The surface covered by the binder was a largely hydrophobic stretch of strands and helix, bordered by loops carrying acidic side chains. It belonged to a Gfo/Idh/MocA family oxidoreductase from an unclassified Ruegeria, and the sequence used may be one domain of that protein. The binder was a 120-residue nanobody.

Target sequence: MAKFRIVGISFDHMHMGDLLRMVHDHPEAEIAGVFDPDRDKMQTTATTFGIPEDRIFTDFDACMAAGPYDMALLCVASGFVAQMG

Starting nanobody: QVQLQESGGGLVQPGGSLRLSCTASESISNVIIVGWYRQISGKERELVARILRVLNSIDYSDSVKGRFTITRDNTKNTVYLQMNSLKRGDTAVYYCNAFVLSSSKEYDIWGQGTQVTVSS

The predicted pose of the binder on its target:
């Protein structure tokens, strides 16, 4: 039974951590990847949720190639958050 | 410096169609959103249509749904806006936009705009 695969895009705002906690805690969803051009911004989240190194991306095209994903969460410094699926 | 070049604007009668094009001067790493905005005279710039590249999700403003279609040609670094059933209220300067994440900052790249005028 496949889980709903969610990718987190950009870690410039605290909301990404909160959103990924909701994904981690959901029995039918999983964190399938995370992306930010700045690796250090993802470190706490990657450690907290046990995200494998091969699902942590600093190159957007590599992150997209590692899909497919069912939904994307976008959280940028301007406060923009998007859900897709 | 990467530049976005719009084309295809002009004068059209109500009910007519136009196709806008936007081409990047070179390939841009980490562009996550591409789209079209417009500025109606005396108003703030507003979203028309955008593609979020992660799932190719497309957002349209309510005022253009069913009449406008955004598409992207990956091989040409080009984004299109097909505008059908044009109304006088669609008169505006249309701007192409790319939203980029880089290791040092996030930023928008804007085109210079192309005028669309719907008038009989």
């Amino acid at each position: 039974m496949a889980k709903f695969r969610i990718v987190g895009i950009s870690f410039d705002h605290m909301h990404m951590g909160d959103l990924l906690r909701m994904v981690h805690d959901h029995p039918e969803a999983e964190i399938a990847g995370v992306f930010d051009p700045d690796r250090d911004k993802m470190q706490t989240t990657a450690t907290t949720f046990g995200i494998p190194e091969d699902r942590i991306f600093t190159d957007f095209d590599a992150c997209m190639a590692a899909g497919p994903y069912d939904m994307a969460l976008l959280c940028v410094a301007s406060g923009f958050v998007a859900q897709m699926g | 410096q990467v530049q976005l070049q719009e084309s295809g604007g002009g004068l059209v009668q109500p009910g007519g169609s136009l196709r806008l094009s936007c081409t990047a001067s070179e390939s841009i790493s980490n562009v996550i959103i591409v789209g079209w905005y417009r500025q109606i005279s005396g108003k703030e710039r507003e979203l028309v249509a955008r593609i979020l590249r992660v799932l190719n999700s497309i957002d349209y403003s309510d005022s253009v749904k069913g009449r406008f279609t955004i598409t992207r040609d990956n091989t040409k670094n080009t984004v299109y806006l097909q505008m059908n059933s044009l109304k006088r209220g669609d008169t505006a300067v249309y701007y192409c936009n790319a939203f980029v994440l880089s290791s040092s900052k996030e930023y928008d790249i804007w085109g210079q705009g192309t005028q669309v005028t719907v008038s009989s």

All structures and outcomes here were computed, and nothing was measured at the bench. Residues are numbered sequentially along each chain, with no antibody numbering scheme.

In the starting model, CDR1 lay against target F35 and F60, CDR2 covered a patch including I9, M64 and Y69, and CDR3 reached the loops around P37 and A77. Each mutant carried swaps in the nanobody and was compared with the current lead, the best design up to that point.

## Mutant 1: L52V and V54D

In CDR2, L52 had no stable contact with the target, while V54 sat against target I9, F60, M64 and A72. The pair of swaps was computed to be unfavorable, and the mutant could not be placed reliably. Burying a carboxylate among nonpolar side chains was a likely cost, though this mutant did not separate the swaps.

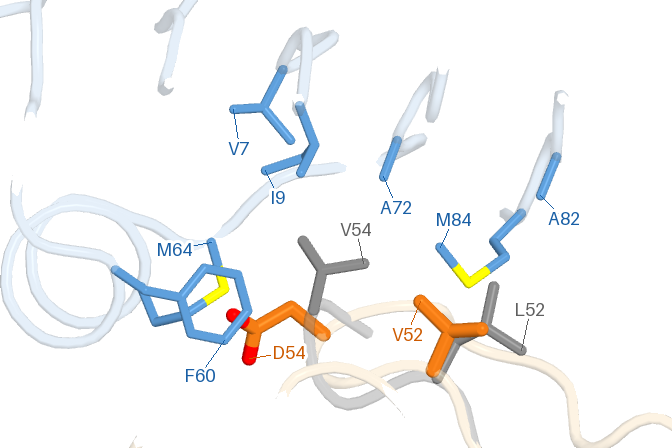
L52V and V54D laid onto the earlier design's pose near target I9, F60, M64 and A72, with old side chains gray, new ones orange and target residues blue. The close-ups each come from a single predicted structure, whose polar contacts are dashed; the description keeps to bonds found in a majority of the models.

## Mutant 2: S103W

S103, in CDR3, rested on target P37. Replacing it with tryptophan gave a predicted loss and left the binding geometry uncertain. Aromatic rings often stack well on proline, but a broad, rigid indole may have been hard to fit against this loop.

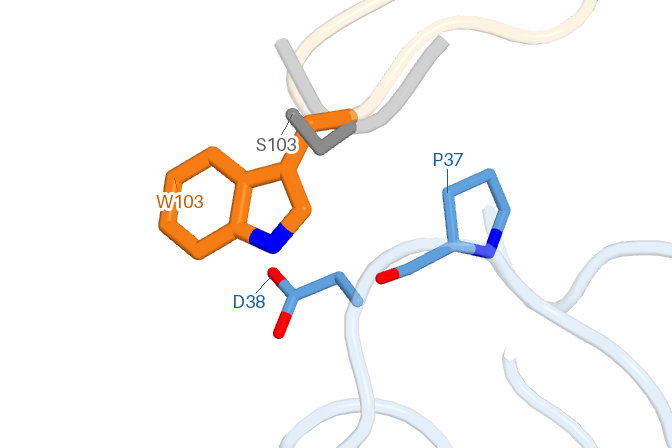
S103W beside target P37 and D38.

## Mutant 3: I32H and L101E

I32 in CDR1 leaned on target F60, and L101 in CDR3 grazed target I9, S10, F35, P37 and V76. Together the swaps were predicted to be severely damaging, and no dependable complex emerged. Each put a polar group where an aliphatic one had faced mostly nonpolar surface, so either could have been responsible.

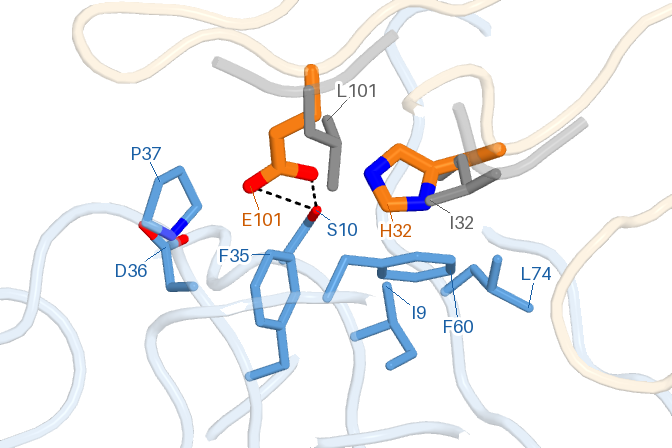
I32H and L101E among target I9, F35, P37 and F60.

## Mutant 4: I32S and E106T

Here I32, with its contact to target F60, was swapped along with E106 in CDR3. The glutamate lay against target V76 and A77 and hydrogen-bonded to the backbone of A77 and S78, close to the like charge of D12. The result was a large predicted loss, with no trustworthy placement. Lost packing or lost hydrogen bonds may have outweighed any relief from repulsion.

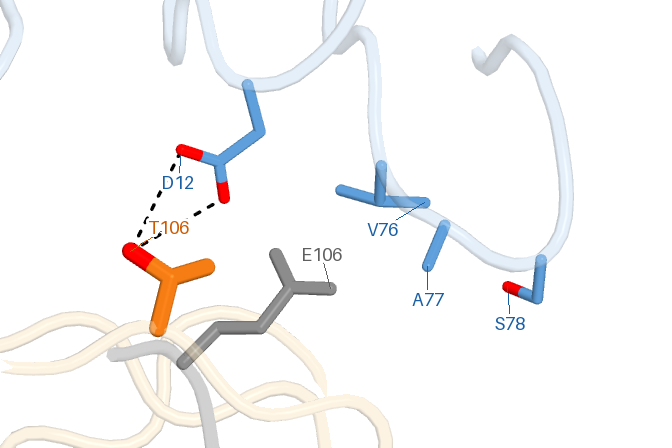
E106T near target D12, V76, A77 and S78.

## Mutant 5: V31L and R53H

V31 in CDR1 only brushed target F60, whereas R53 in CDR2 pressed against that ring and formed a salt bridge with target D61. This combination was computed to be strongly unfavorable, and its docking was unresolved. Histidine, shorter and mostly neutral, would replace that salt bridge poorly, but the larger leucine could also have interfered.

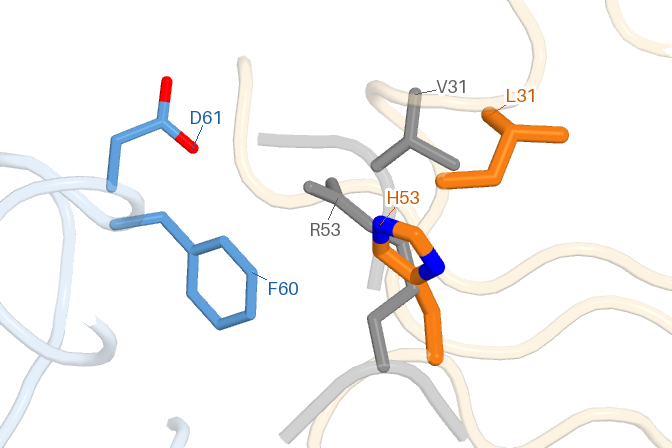
V31L and R53H near target F60 and D61.

## Mutant 6: L101I

L101 made only glancing contact with target I9, S10, F35, P37 and V76. Isoleucine was predicted to be tolerated, and the current lead stayed. The new side chain settled against target P37; keeping the same size and nonpolar character probably explained why so little changed.

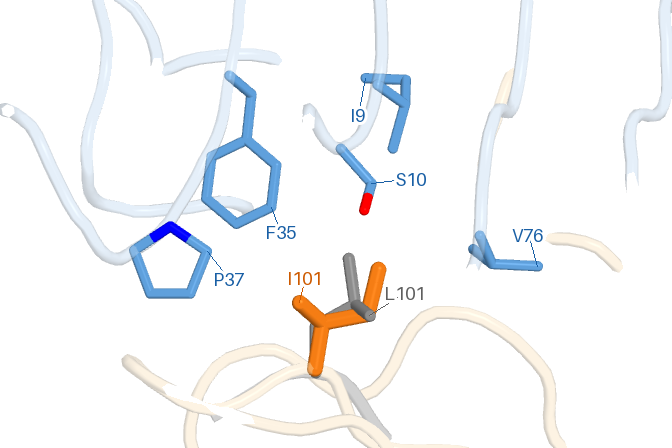
L101I facing target I9, S10, F35, P37 and V76.

## Mutant 7: V54D

This time V54, nestled among target I9, F60, M64 and A72, was swapped alone. A large predicted loss followed, and the nanobody found no convincing position. Aspartate was thus harmful in the model without L52V, probably because this hydrophobic hollow offered nothing to compensate for stripping water from a charge.

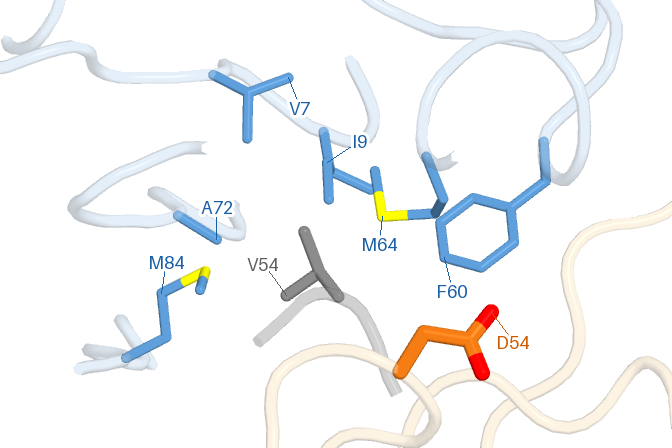
V54D surrounded by target V7, I9, F60, M64 and A72.

## Mutant 8: S57A

S57 in CDR2 made slight contact with target M84. The swap to alanine was computed to be neutral and was not kept. A57 lay against target Q83, while the nanobody's V54 lost touch with target M64, so the small changes may have cancelled out.

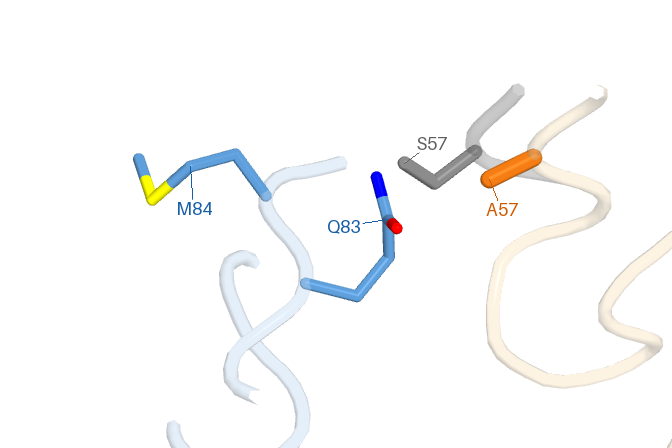
S57A next to target Q83 and M84.

## Mutant 9: S102I

S102 in CDR3 just skimmed target P37. Isoleucine there was predicted to be damaging, and the arrangement of the complex became doubtful. No contacts were available to explain this, though a branched hydrophobic side chain may have disturbed the loop's shape.

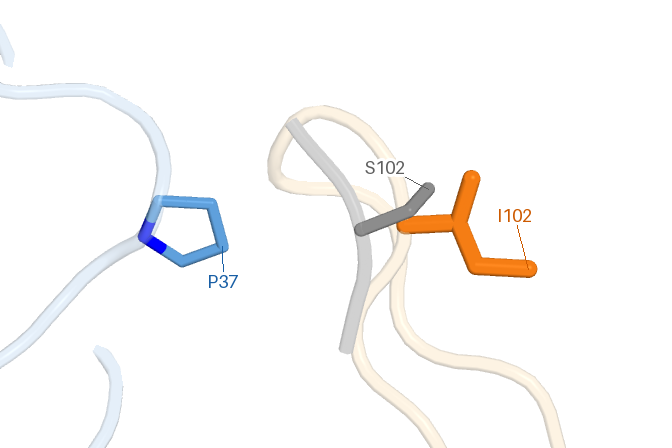
S102I close to target P37.

## Mutant 10: S103R and E106D

S103 rested on target P37, and E106 held the V76 to S78 stretch of the target while sitting near D12. The double swap brought a predicted gain and became the current lead.

R103 extended along target P37 and D38, and the nanobody's V54 picked up target L74. D106 remained near D12 and, in this model, lacked the glutamate's packing and hydrogen bonds. A flexible, positive arginine plausibly suited the acidic loop better than tryptophan had, but neither swap could be credited alone.

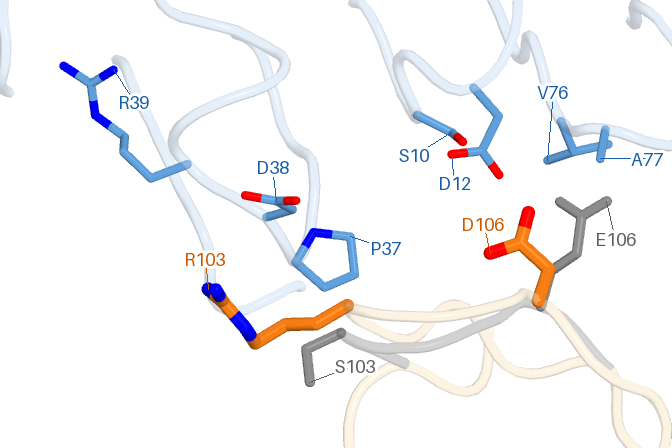
S103R and E106D near target D12, P37, D38 and A77.

## Mutant 11: V31W and L52H

V31 still only brushed target F60, and L52 by now lay against target Q83. The two swaps were computed to be highly unfavorable, leaving no credible model of the complex. Tryptophan might have crowded CDR1, or histidine might have disrupted packing around CDR2.

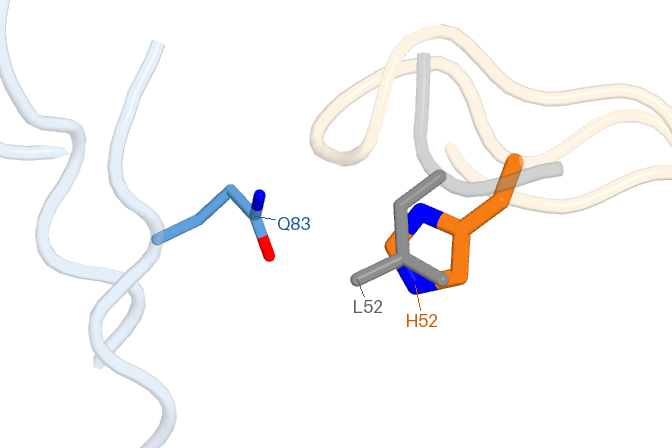
L52H beside target Q83.

## Mutant 12: V31N

V31, at the fringe of target F60, was next swapped by itself. Asparagine was predicted to be tolerated, with no clear benefit, and the current lead was unchanged. N31 touched F60 just as lightly, suggesting that this position did not need a hydrophobic side chain.

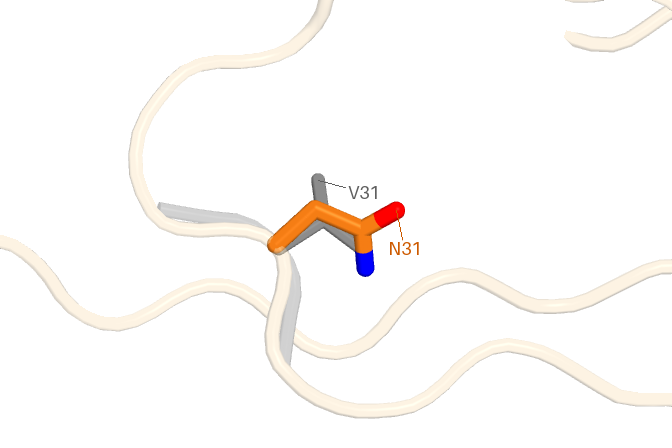
V31N, with no target residue close enough to be drawn.

## Mutant 13: I33Y

I33 in CDR1 had no lasting contact with the target. Tyrosine was predicted to be advantageous, and this mutant took over as the current lead.

Y33 formed a hydrogen bond with target Q83, apparently because it supplied both the reach and the polar tip that isoleucine lacked. CDR2 contacts shifted too: R53 moved from target F60 to M64, and V54 exchanged target A72 and L74 for V7 and Y69. That repacking may have contributed.

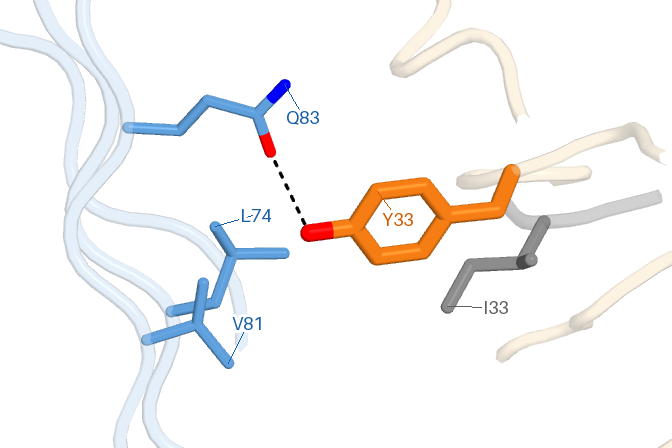
I33Y near target L74, V81 and Q83.

## Mutant 14: V31N

The swap of V31, still in marginal contact with target F60, was repeated with Y33 present. In this setting it was computed to be favorable, and it joined the current lead.

N31 remained peripheral, although the nanobody's S57 now leaned on target Q83. Contacts at position 31 did not explain the gain, which may have been indirect. The contrast with mutant 12 suggested that a swap's value can depend on its background.

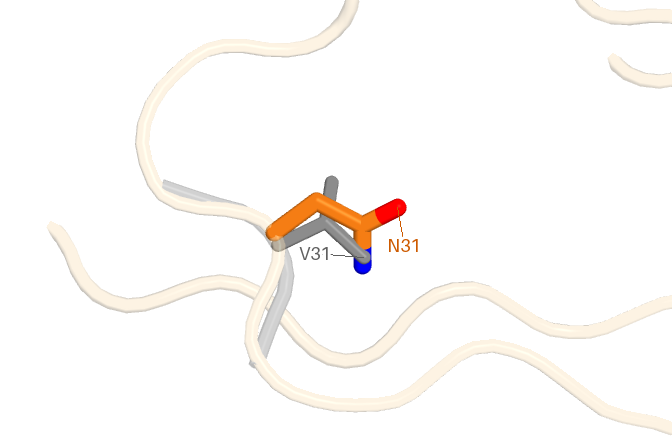
V31N in the Y33 background, with no target residue near enough to show.

## Mutant 15: R53K

R53 at this stage lay along target M64. Lysine produced no appreciable predicted change, so arginine stayed. K53 kept the M64 contact, probably because both residues offer a long aliphatic stem ending in a positive charge.

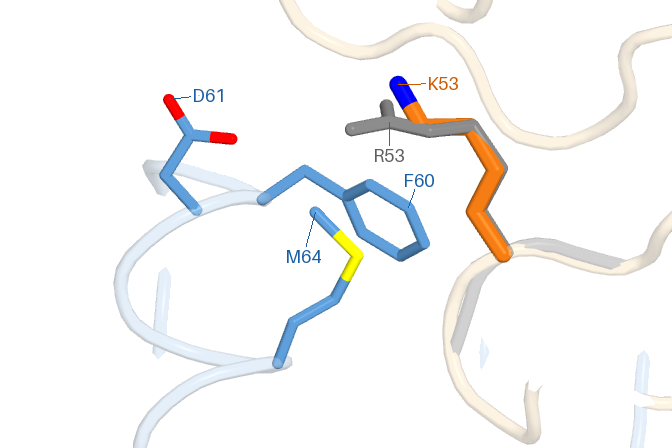
R53K near target F60, D61 and M64.

## Mutant 16: L101Y

In the current lead, L101 sat snugly against target S10, F35 and P37. Tyrosine was predicted to be very damaging.

Y101 nevertheless hydrogen-bonded to target S10, D12 and D36, and the nanobody's S104 reached target D36 and K41. However, position 101 left F35, R103 left P37, and S57 left Q83. The larger ring probably displaced CDR3, and the new polar bonds did not appear to repay the lost packing.

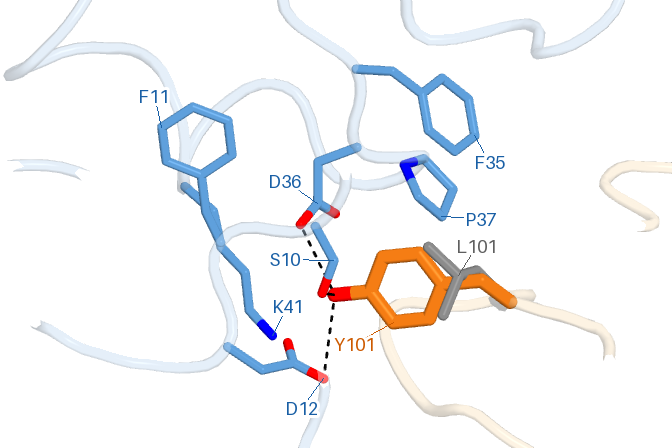
L101Y among target S10, D12, F35, D36 and P37.

## Mutant 17: L101V

The same leucine, against target S10, F35 and P37, was shortened to valine. This was computed to be roughly neutral and was not carried forward. V101 kept S10 and P37 while giving up F35. As with isoleucine, a compact aliphatic group seemed sufficient.

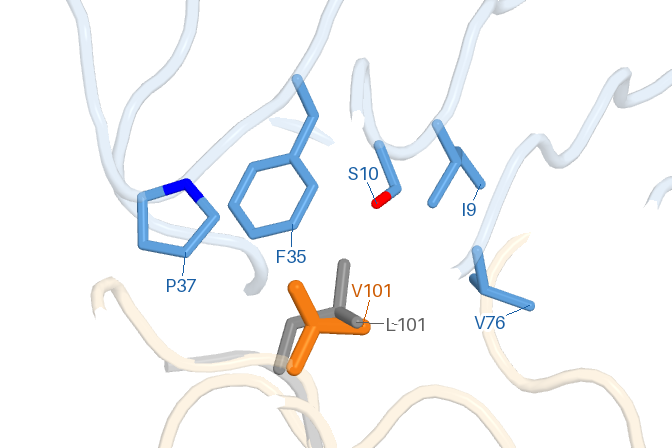
L101V facing target S10, F35 and P37.

## Mutant 18: L55R

L55 in CDR2 spread across target Y69, M71, A72, Q83, M84 and G85. Arginine caused a large predicted loss.

R55 hydrogen-bonded to the backbone of Y69 but kept only G85 as a packing partner. The nanobody's V54 regained target A72 while losing V7, R53 left M64, and Y33 lost its bond to Q83. A charged side chain seemingly could not take leucine's place beside the methionines, and the disturbance spread to its neighbors.

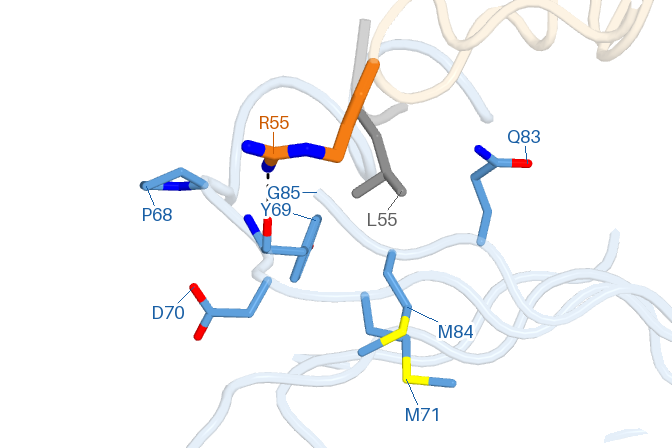
L55R near target Y69, M71, Q83, M84 and G85.

## Mutant 19: F99Y and S102F

In CDR3, F99 rested on target V76, and S102 skimmed target P37. The pair was computed to be unfavorable, and the current lead stood.

Y99 kept V76, added L74 and hydrogen-bonded to target S10, while F102 found no stable partner. Elsewhere, the nanobody's Y33 met target L74, R50 bonded to Q83, and R53 formed a salt bridge with D61. Yet its N30 lost both F35 and F60, including a backbone hydrogen bond. Releasing that CDR1 anchor may have outweighed the additions, though the responsible swap was not isolated.

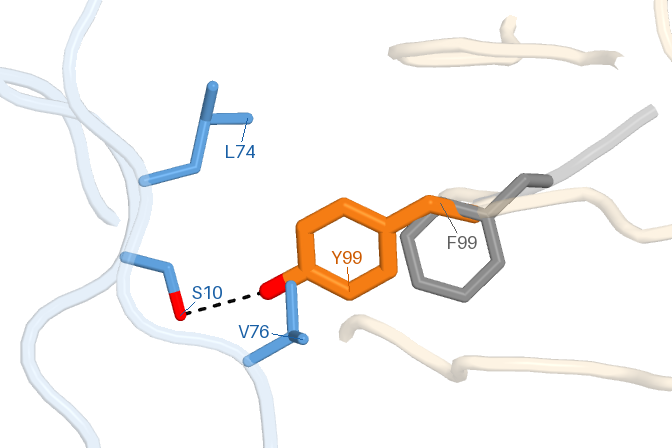
F99Y near target S10, L74 and V76.

## The final design

The best design overall was mutant 14, carrying V31N, I33Y, S103R and E106D. It showed a large predicted gain over the start, with moderate confidence in the modelled interface.

Final nanobody: QVQLQESGGGLVQPGGSLRLSCTASESISNNIYVGWYRQISGKERELVARILRVLNSIDYSDSVKGRFTITRDNTKNTVYLQMNSLKRGDTAVYYCNAFVLSRSKDYDIWGQGTQVTVSS

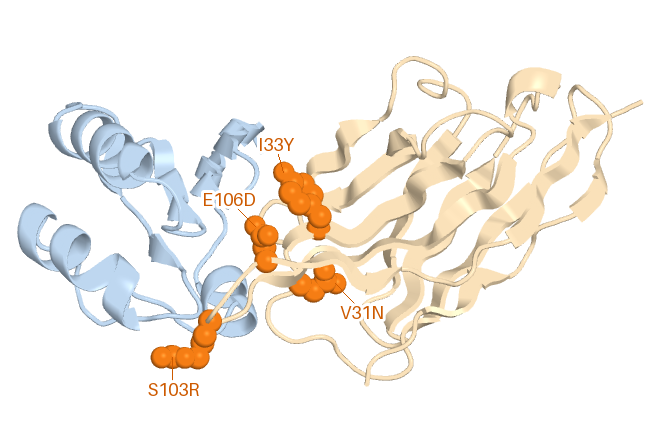
The whole final complex, with the target pale blue, the binder pale orange and side chains that differ from the start shown as orange spheres.

## What this target wants from a binder

The predictions favored a hydrophobic center in CDR2. Nanobody V54 sat among target V7, I9, F60, M64 and Y69, and L55 covered the adjoining surface around M71 and M84. Beside them, either arginine or lysine at position 53 could lie along target M64.

In CDR1, the favored design kept N30 against target F35 and F60, with a hydrogen bond to the F60 backbone, and I32 on the F60 ring. Tyrosine at position 33 reached target Q83, which nanobody L52 and S57 also contacted. Asparagine at position 31 helped only once that tyrosine was present.

In CDR3, the models favored leucine, isoleucine or valine at position 101, beside target P37, and retained F99 on V76. R103 and D106 were advantageous as a pair. In the final model, the arginine lay on target P37 and the aspartate bonded to the A77 backbone, still close to the like charge of D12.

The predictions argued against aspartate at nanobody position 54, arginine at 55, tyrosine at 101, isoleucine at 102 and tryptophan at 103. Polar replacements for I32 also looked risky, although they were tried only alongside other swaps. New hydrogen bonds were favored when the hydrophobic center and the CDR1 anchor stayed in contact with the target, and did not make up for losing established packing.